The target is a CHAP domain-containing protein from Streptosporangiaceae: MTTRAELIRVIRGELGYRERIDGWTKFAQWYEDHKPAPGFARGPWCQMLISWAAEQAGIPQSVIPRMAYTPYAATWFRGRGRWGRTPKVGALVYFDWGGSTRIDAIDHVGIVTAVLRDGRFRTLEGNTSNRLQEHTRSMAGVAGFAYPNYRAARAQTWTEELVEDLPLIRPGAKGRHPKTIFFLLQARGYGQDLDPAVIDPAVYSPKVVNEVKHLQRAKGLEPDGEVGEQTWPKLLGL

The starting binder is a 114-residue nanobody: QVQLVESGGGLVQAEGSLRLSCLVSGDTISHFDLGWYRQAPGKQREFVARIAWFDLTTYADSVRGRFTISKDNSKKTLYLQMGSLQPEDTAVYYCRLFGYPNYWGQGTQVTVSS

In silico complex, binder last:
């Protein structure tokens, strides 16, 4: 599932959510808990829903900021060249129901889930009549669209997923992973004098362990000789 | 149902002052962004000022330094203090409750004579 699709899935999973009569929402409460901002838990929550969903989908703050205030979020995207007038699936649509395109007048945000042949588009929007709803929208009232850099988020997420699937390798381990460590060390400039005809690469032996410790020290890691989530990226050149 | 009623408009000489009020009927206003817009004859309605639910204020460049937006949550009232008024400020002034759906008042006329 693409990073864009995961964000939409997270939001769609909350379809029909209704704020409490006092204005409280779980999305705004989450925001208040993470950004000590008294009174936000009962505030307008359309932007806080986007921030919450980005966190649940594992999207970095460099791709979607964790913000509560729609004009600030729109300014953030525009300042990074991520602002325009074209609906696209996964774009954040910002509205000024007062009819302008001024960022400081924006009062609402949603996420585009489909673009229709007639130029209208489908959205998921929090805080519409006190609930999360799907809408069909035209360009009427649109102040602009923000375009999160989902490719950057996808690449980072893919790299993190790759590393999480790699096992923790301890001294004395045998098999293909010690063999991988042996040759990756040499690719990074460590253990160049270790001869695979003398030292079995398929064994995580003391001399190889020492070279891993040298790499760990050079990379600011604990030099424990254990190849886990922190050391694998350094061996891979990540 | 939310209703917004503006008051305090009138005729004033250039460099004068007026204070507009907007009474909001219905639920508390402390959870909403509120604002002022204006529409001069023959022109589109334009943004004047906004106060966020967390008290951040924003102004159009044309009124910055002359107008002050404020609110009183206990009175459910939004205010616009207008100073150093010019003939170009002549318009119908509308209050707005931000969100979806939007709510607008019916407007109050401000006329600034030279």
């Amino acid at each position: 599932m693409t990073t864009r699709a995961e964000l939409i899935r997270v939001i769609r999973g909350e379809l029909g959510y209704r704020e409490r009569i006092d204005g409280w929402t779980k999305f705004a409460q989450w925001y208040e808990d993470h950004k000590p901002a008294p009174g936000f838990a009962r505030g307008p929550w359309c932007q806080m829903l986007i921030s919450w969903a980005a966190e649940q989908a594992g999207i970095p703050q460099s791709v979607i900021p964790r913000m509560a205030y729609t004009p600030y979020a729109a300014t953030w995207f525009r300042g990074r060249g991520r602002w325009g007038r074209t609906p696209k699936v996964g774009a954040l649509v910002y509205f000024d129901w007062g009819g302008s395109t001024r960022i400081d007048a924006i009062d609402h945000v949603g996420i585009v889930t489909a673009v229709l042949r007639d130029g209208r588009f489908r959205t998921l929007e929090g805080n519409t009549s006190n609930r999360l709803q799907e809408h069909t929208r035209s360009m009427a009232g649109v102040a602009g669209f923000a375009y999160p850099n989902y490719r950057a988020a996808r690449a980072q997420t893919w790299t993190e997923e790759l590393v999480e699937d790699l096992p923790l390798i301890r001294p004395g381990a045998k098999g293909r992973h010690p063999k991988t460590i042996f040759f990756l060390l040499q690719a990074r400039g460590y253990g160049q004098d270790l001869d695979p005809a003398v030292i079995d690469p398929a064994v995580y032996s003391p001399k190889v362990v020492n070279e891993v410790k040298h790499l760990q020290r050079a990379k600011g890691l604990e030099p424990d000789g254990e190849v886990g989530e922190q050391t694998w990226p350094k061996l891979l050149g990540l | 149902q939310v209703q917004l009623v503006e008051s305090g408009g009138g005729l004033v000489q250039a460099e004068g002052s007026l204070r507009l009020s907007c009474l909001v009927s219905g639920d508390t206003i402390s959870h909403f962004d509120l604002g002022w817009y204006r529409q001069a004859p023959g022109k589109q309605r334009e943004f004047v000022a906004r106060i966020a639910w967390f008290d951040l204020t924003t102004y159009a460049d044309s009124v910055r330094g002359r107008f002050t937006i404020s609110k009183d949550n206990s009175k459910k009232t939004l205010y616009l203090q207008m100073g150093s008024l010019q003939p170009e400020d002549t318009a119908v002034y509308y209050c707005r409750l931000f969100g979806y759906p939007n709510y607008w008042g019916q407007g109050t006329q401000v006329t600034v004579s030279s």

The site is built largely from target loops. The binder's CDR2 loop meets an aromatic patch around target F40 and Y69, CDR3 lies against target W97 and D107, and CDR1 reaches target D22 and R42. Numbering is sequential along each chain and follows no antibody scheme. All structures and effects on binding are computed from a model of the interface rather than measured.

## Variant 1: T28D

Binder T28, in CDR1, has no lasting contact with the target. For the T28D variant, the interface is predicted to bind far worse. The nanobody can no longer be placed reliably, a result the contacts do not explain.

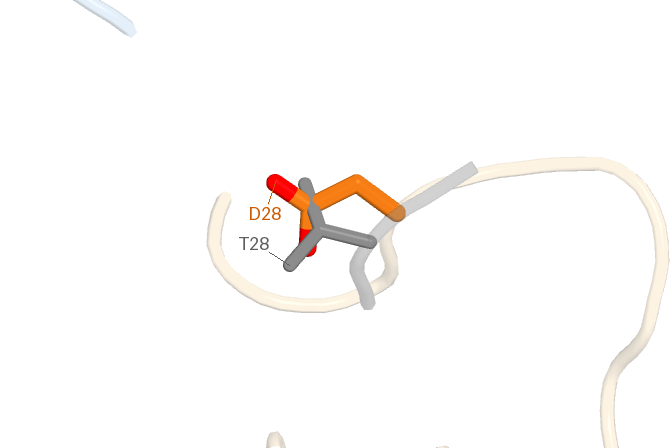
T28D laid onto the earlier pose, with the old side chain gray and the new one orange; target residues, otherwise blue, are too distant to appear. Throughout, dashed lines are the polar contacts of just the one model drawn; some don't hold up in repeat predictions, and the text doesn't count them.

## Variant 2: Y100P

In CDR3, Y100 rests against target W97, T128 and R137 and shares a backbone hydrogen bond with S129. Predicted binding after Y100P is essentially unchanged. Proline touches target W97 and H108, while binder H31 and W104 lose their holds on target D22 and G98. The tyrosine ring appears dispensable.

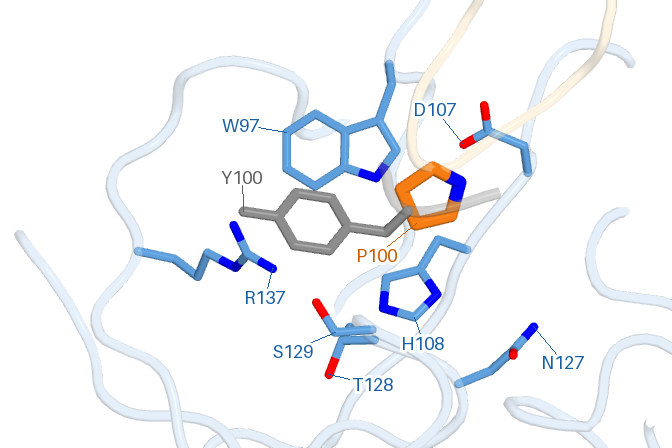
Y100P among target W97, H108, T128, S129 and R137.

## Variant 3: R50V

R50, in CDR2, lies against target Y69 and hydrogen-bonds to it and to the backbone of D104 and I106. Should the binder carry R50V, its affinity is expected to fall sharply. No dependable binding geometry emerges, probably because valine has neither arginine's reach nor its hydrogen-bond donors.

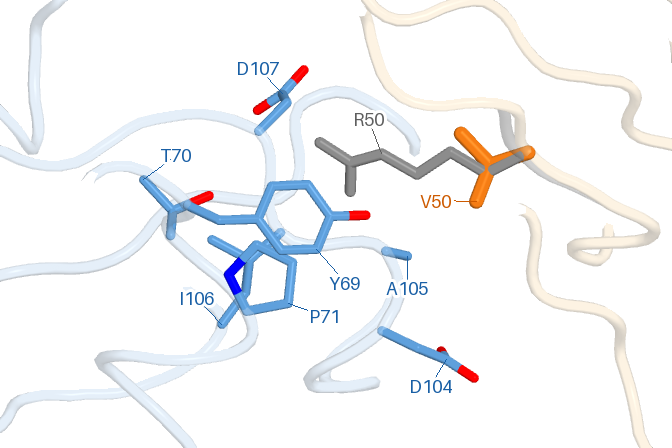
R50V laid onto the earlier pose, near target Y69, D104 and I106.

## Variant 4: F54M

F54, also in CDR2, sits against the rings of target F40 and Y69. For the F54M variant, the modelled interface binds far worse. The binder's placement becomes uncertain, suggesting that a flexible chain is a poor substitute for a flat ring in this aromatic cluster.

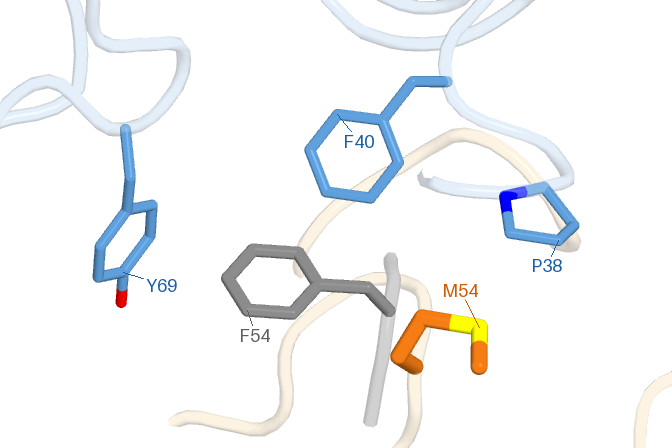
F54M laid onto the earlier pose, beside target P38, F40 and Y69.

## Variant 5: F98Y and G99I

In CDR3, F98 leans on target D107, and G99 grazes target W97 and D107. Predicted binding after F98Y and G99I is greatly reduced. The complex has no well-defined arrangement. The added bulk may crowd the loop, but the two effects cannot be separated.

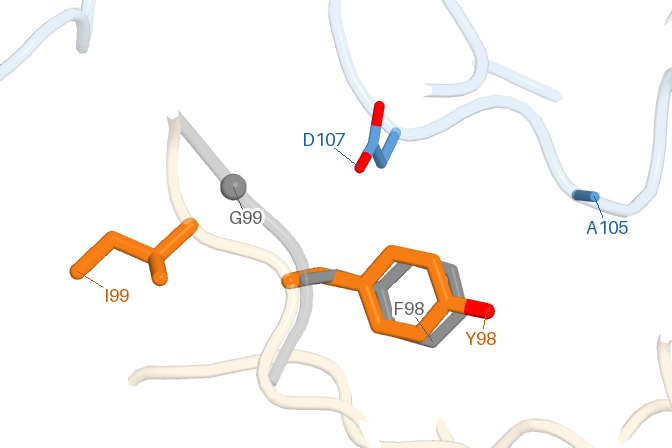
F98Y and G99I laid onto the earlier pose, near target A105 and D107.

## Variant 6: F98I

This edit replaces only binder F98, the ring against target D107. With F98I, affinity is expected to drop steeply. No reliable pose is found; a branched aliphatic side chain may fit badly where a flat ring lay.

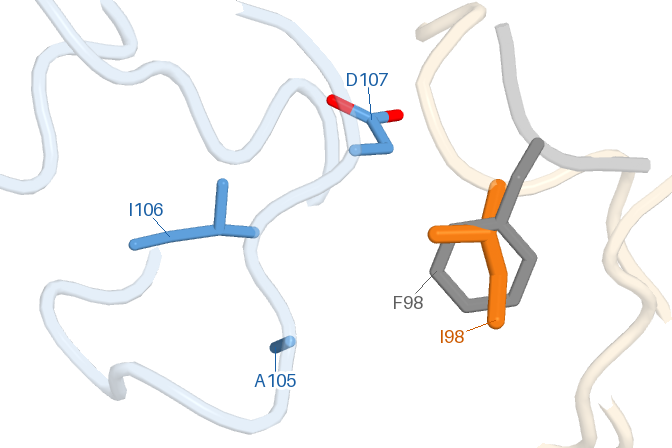
F98I laid onto the earlier pose, beside target A105, I106 and D107.

## Variant 7: D33Y

D33, in CDR1, only brushes target P44 and Y69. For the D33Y variant, the interface is computed to bind worse. Tyrosine presses against target P44, Y69 and D107, so lost contact is not the explanation. The position may prefer a small or acidic residue.

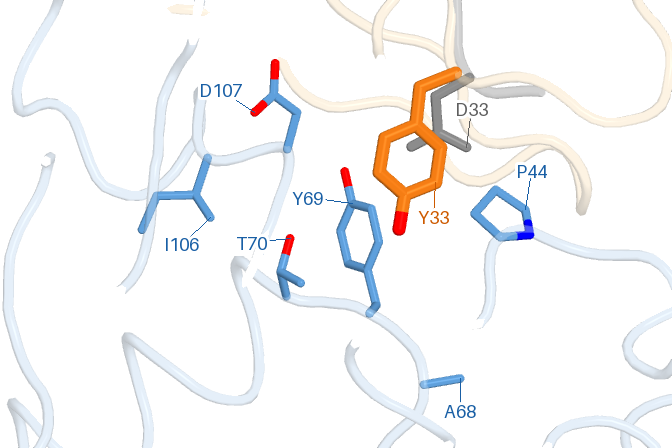
D33Y with target P44, Y69 and D107.

## Variant 8: T28D and H31R

Both edits fall in CDR1, where T28 has no steady partner and H31 touches target R42 and hydrogen-bonds to the backbone of D22. Predicted binding after T28D and H31R is improved, and this becomes the best design so far.

Binder R31 forms a salt bridge with target E19 and lies against G23 and R42. Binder D28 remains without a partner, and Y100 loses its backbone bond to target S129. Since T28D alone fares badly, the gain probably comes from arginine reaching the target's carboxylate.

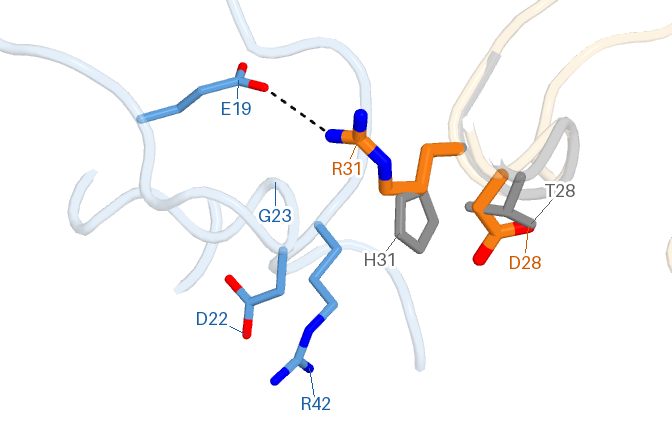
T28D and H31R, with target E19, D22, G23 and R42.

## Variant 9: F54M and L56V

In CDR2, F54 contacts target F40 and Y69, while L56 contacts target Y69 and Y72. Should the binder carry F54M and L56V, its affinity is predicted to fall. Methionine keeps only F40, and valine only Y72. Withdrawal from Y69 plausibly outweighs gains elsewhere, including a hydrogen bond from binder W53 to the backbone of target G39.

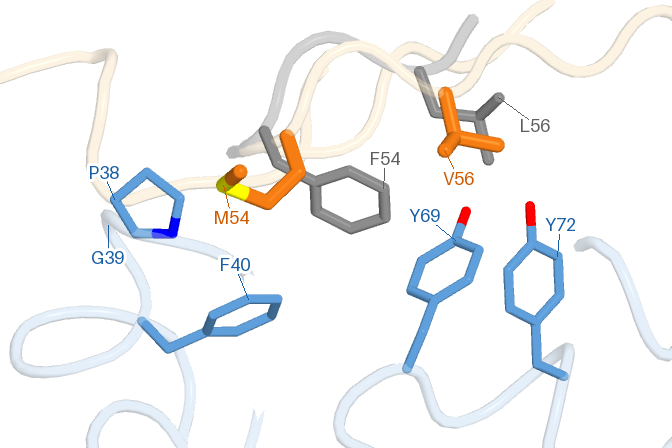
F54M and L56V against target F40, Y69 and Y72.

## Variant 10: Y100D

In the best design so far, binder Y100 hydrogen-bonds to target N130. For the Y100D variant, the interface is predicted to bind better, and the edit is kept.

Aspartate forms a salt bridge with target R137, a hydrogen bond with T128 and a backbone bond with S129, while nestling against W97, H108 and T128. These interactions apparently outweigh repulsion from nearby target E125.

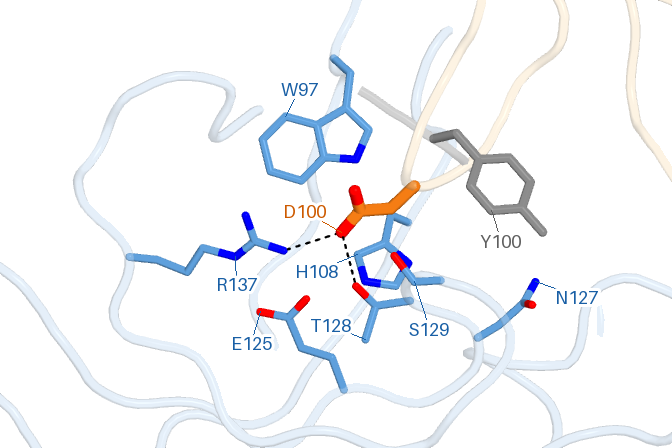
Y100D among target W97, H108, E125, T128, S129 and R137.

## Variant 11: D33I

Binder D33 now makes only glancing contact with target Y69. Computed binding after D33I is much reduced. Isoleucine settles against target P44 and Y69, and binder Y37 gains contacts. However, binder R96 loses its salt bridge to target D96, and binder F47 and F54 part from target R102 and Y69, respectively. Hydrophobic bulk here may shift the binder away from better interactions.

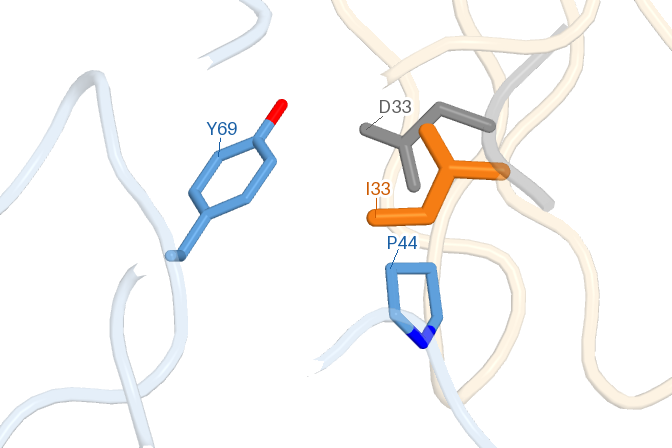
D33I beside target P44 and Y69.

## Variant 12: F98H

Binder F98 now rests on target A105 and D107. With F98H, affinity is expected to rise, and the edit is carried forward. Histidine keeps both contacts and adds a hydrogen bond to D107, probably succeeding because it offers the carboxylate a polar partner while remaining a flat ring. Elsewhere, binder Y37 and N102 gain contacts as T58 and W104 lose them.

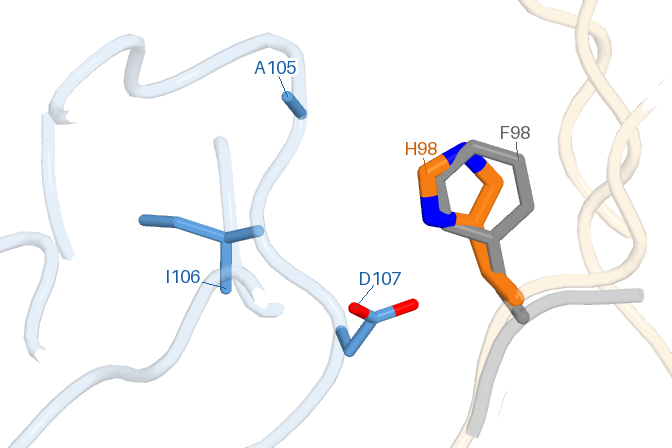
F98H against target A105, I106 and D107.

## Variant 13: D100G

Binder D100 bonds with target R137, T128 and S129 and touches W97 and H108. For the D100G variant, the modelled interface binds far worse. Glycine merely skims W97, and binder N102 loses its packing against target W97 and D107. Removing the side chain likely frees the loop from a polar anchor.

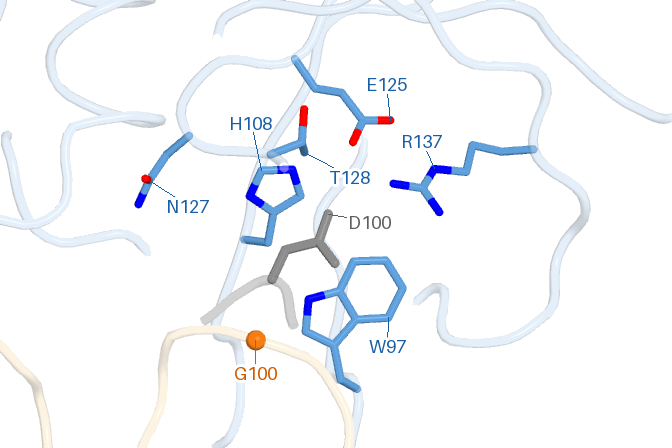
D100G with target W97, H108, T128 and R137.

## Variant 14: D100K

This edit reverses the charge of binder D100, the partner of target R137. Predicted binding after D100K is greatly reduced. Lysine scarcely reaches target W97 and forms no salt bridge with E125. Loss of the aspartate's bonds is the likely cause, perhaps compounded by repulsion from R137.

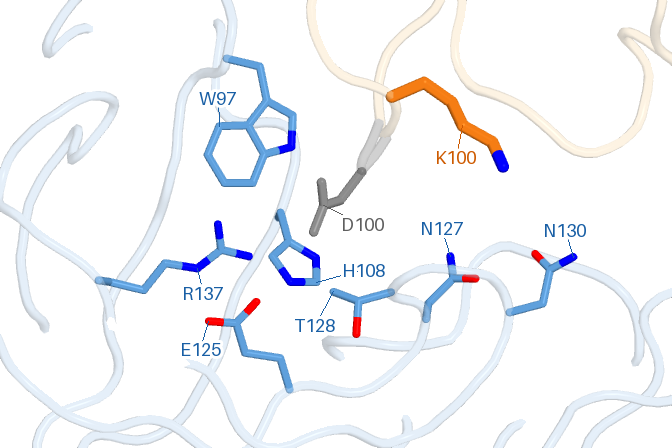
D100K with target W97, E125, T128 and R137.

## Variant 15: R31L

Binder R31 pairs with target E19 and touches G23. Should the binder carry R31L, its affinity is predicted to fall steeply. Leucine contacts only target R42, which supports the idea that this position benefits from a long, positively charged side chain.

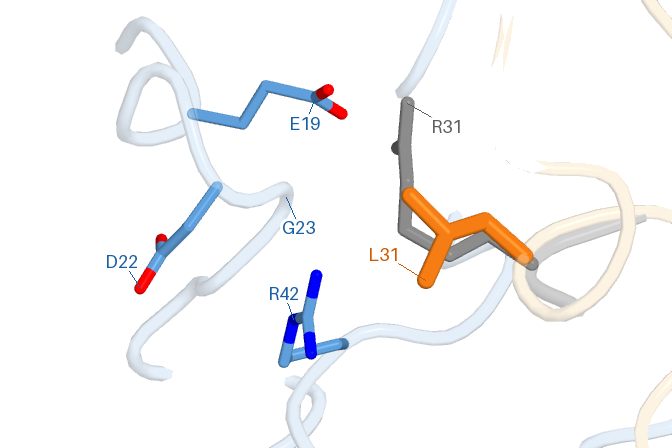
R31L near target E19, D22, G23 and R42.

## Variant 16: W53L and H98Y

W53, in CDR2, spans target F40, G43, P44, A68 and Y69, while binder H98 touches target A105 and hydrogen-bonds to D107. For the variant with W53L and H98Y, the interface is computed to bind far worse. The nanobody has no trustworthy placement. Leucine may be too small or tyrosine too long, but neither edit is tested alone.

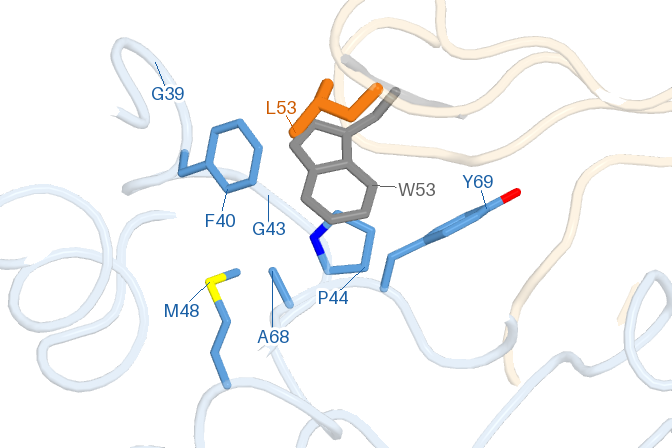
W53L laid onto the earlier pose, among target F40, G43, P44, A68 and Y69.

## Variant 17: W53M

Here only binder W53 changes, in its broad seat between target F40 and Y69. Predicted binding after W53M is much reduced. Methionine retains just target F40 and P44, and binder F54 and R50 lose contact with target Y69 and P71, respectively. The large indole ring probably both covers this surface and positions its neighbors.

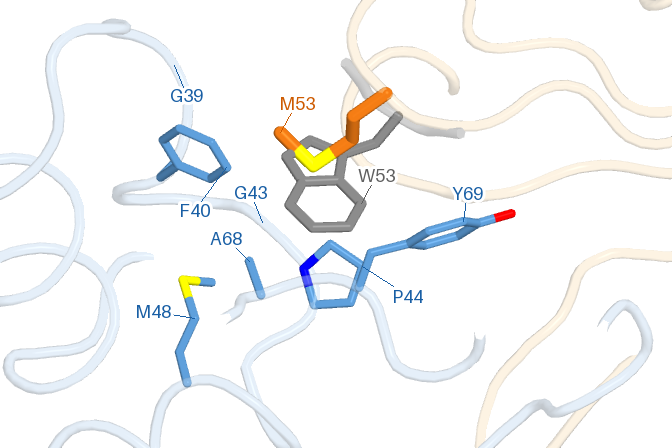
W53M among target F40, G43, P44, A68 and Y69.

## What the target favors

The best design overall carries T28D, H31R, F98H and Y100D, and is predicted to bind far better than the starting nanobody, through a confidently modelled interface.

Its sequence is: QVQLVESGGGLVQAEGSLRLSCLVSGDDISRFDLGWYRQAPGKQREFVARIAWFDLTTYADSVRGRFTISKDNSKKTLYLQMGSLQPEDTAVYYCRLHGDPNYWGQGTQVTVSS

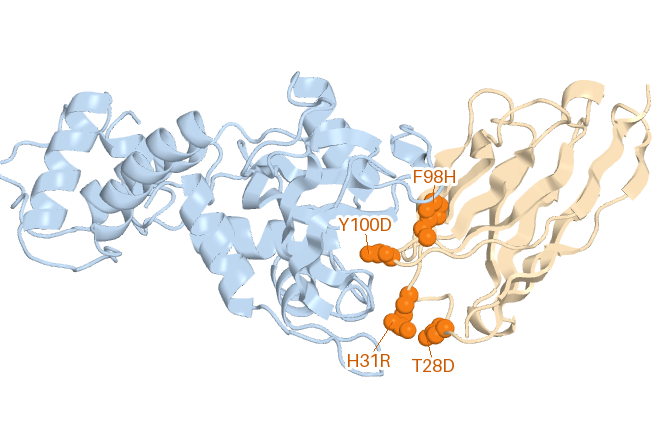
The final complex, with the target pale blue, the binder pale orange and the side chains changed by T28D, H31R, F98H and Y100D as orange spheres.

The predictions favor a binder whose CDR2 covers target F40 and Y69 with aromatic rings at 53 and 54, supported by the hydrogen bonds of R50. Around this core, they favor a matched partner for the target's charged residues: arginine at 31 for E19, histidine at 98 for D107, and aspartate at 100 for R137. Binder D28 is carried along without evidence of a benefit of its own.

They disfavor methionine in place of the CDR2 rings, aliphatic residues at 31, 50 or 98, and glycine or lysine at 100. Binder position 33 is best left as aspartate, since both larger replacements add local contact yet weaken predicted binding.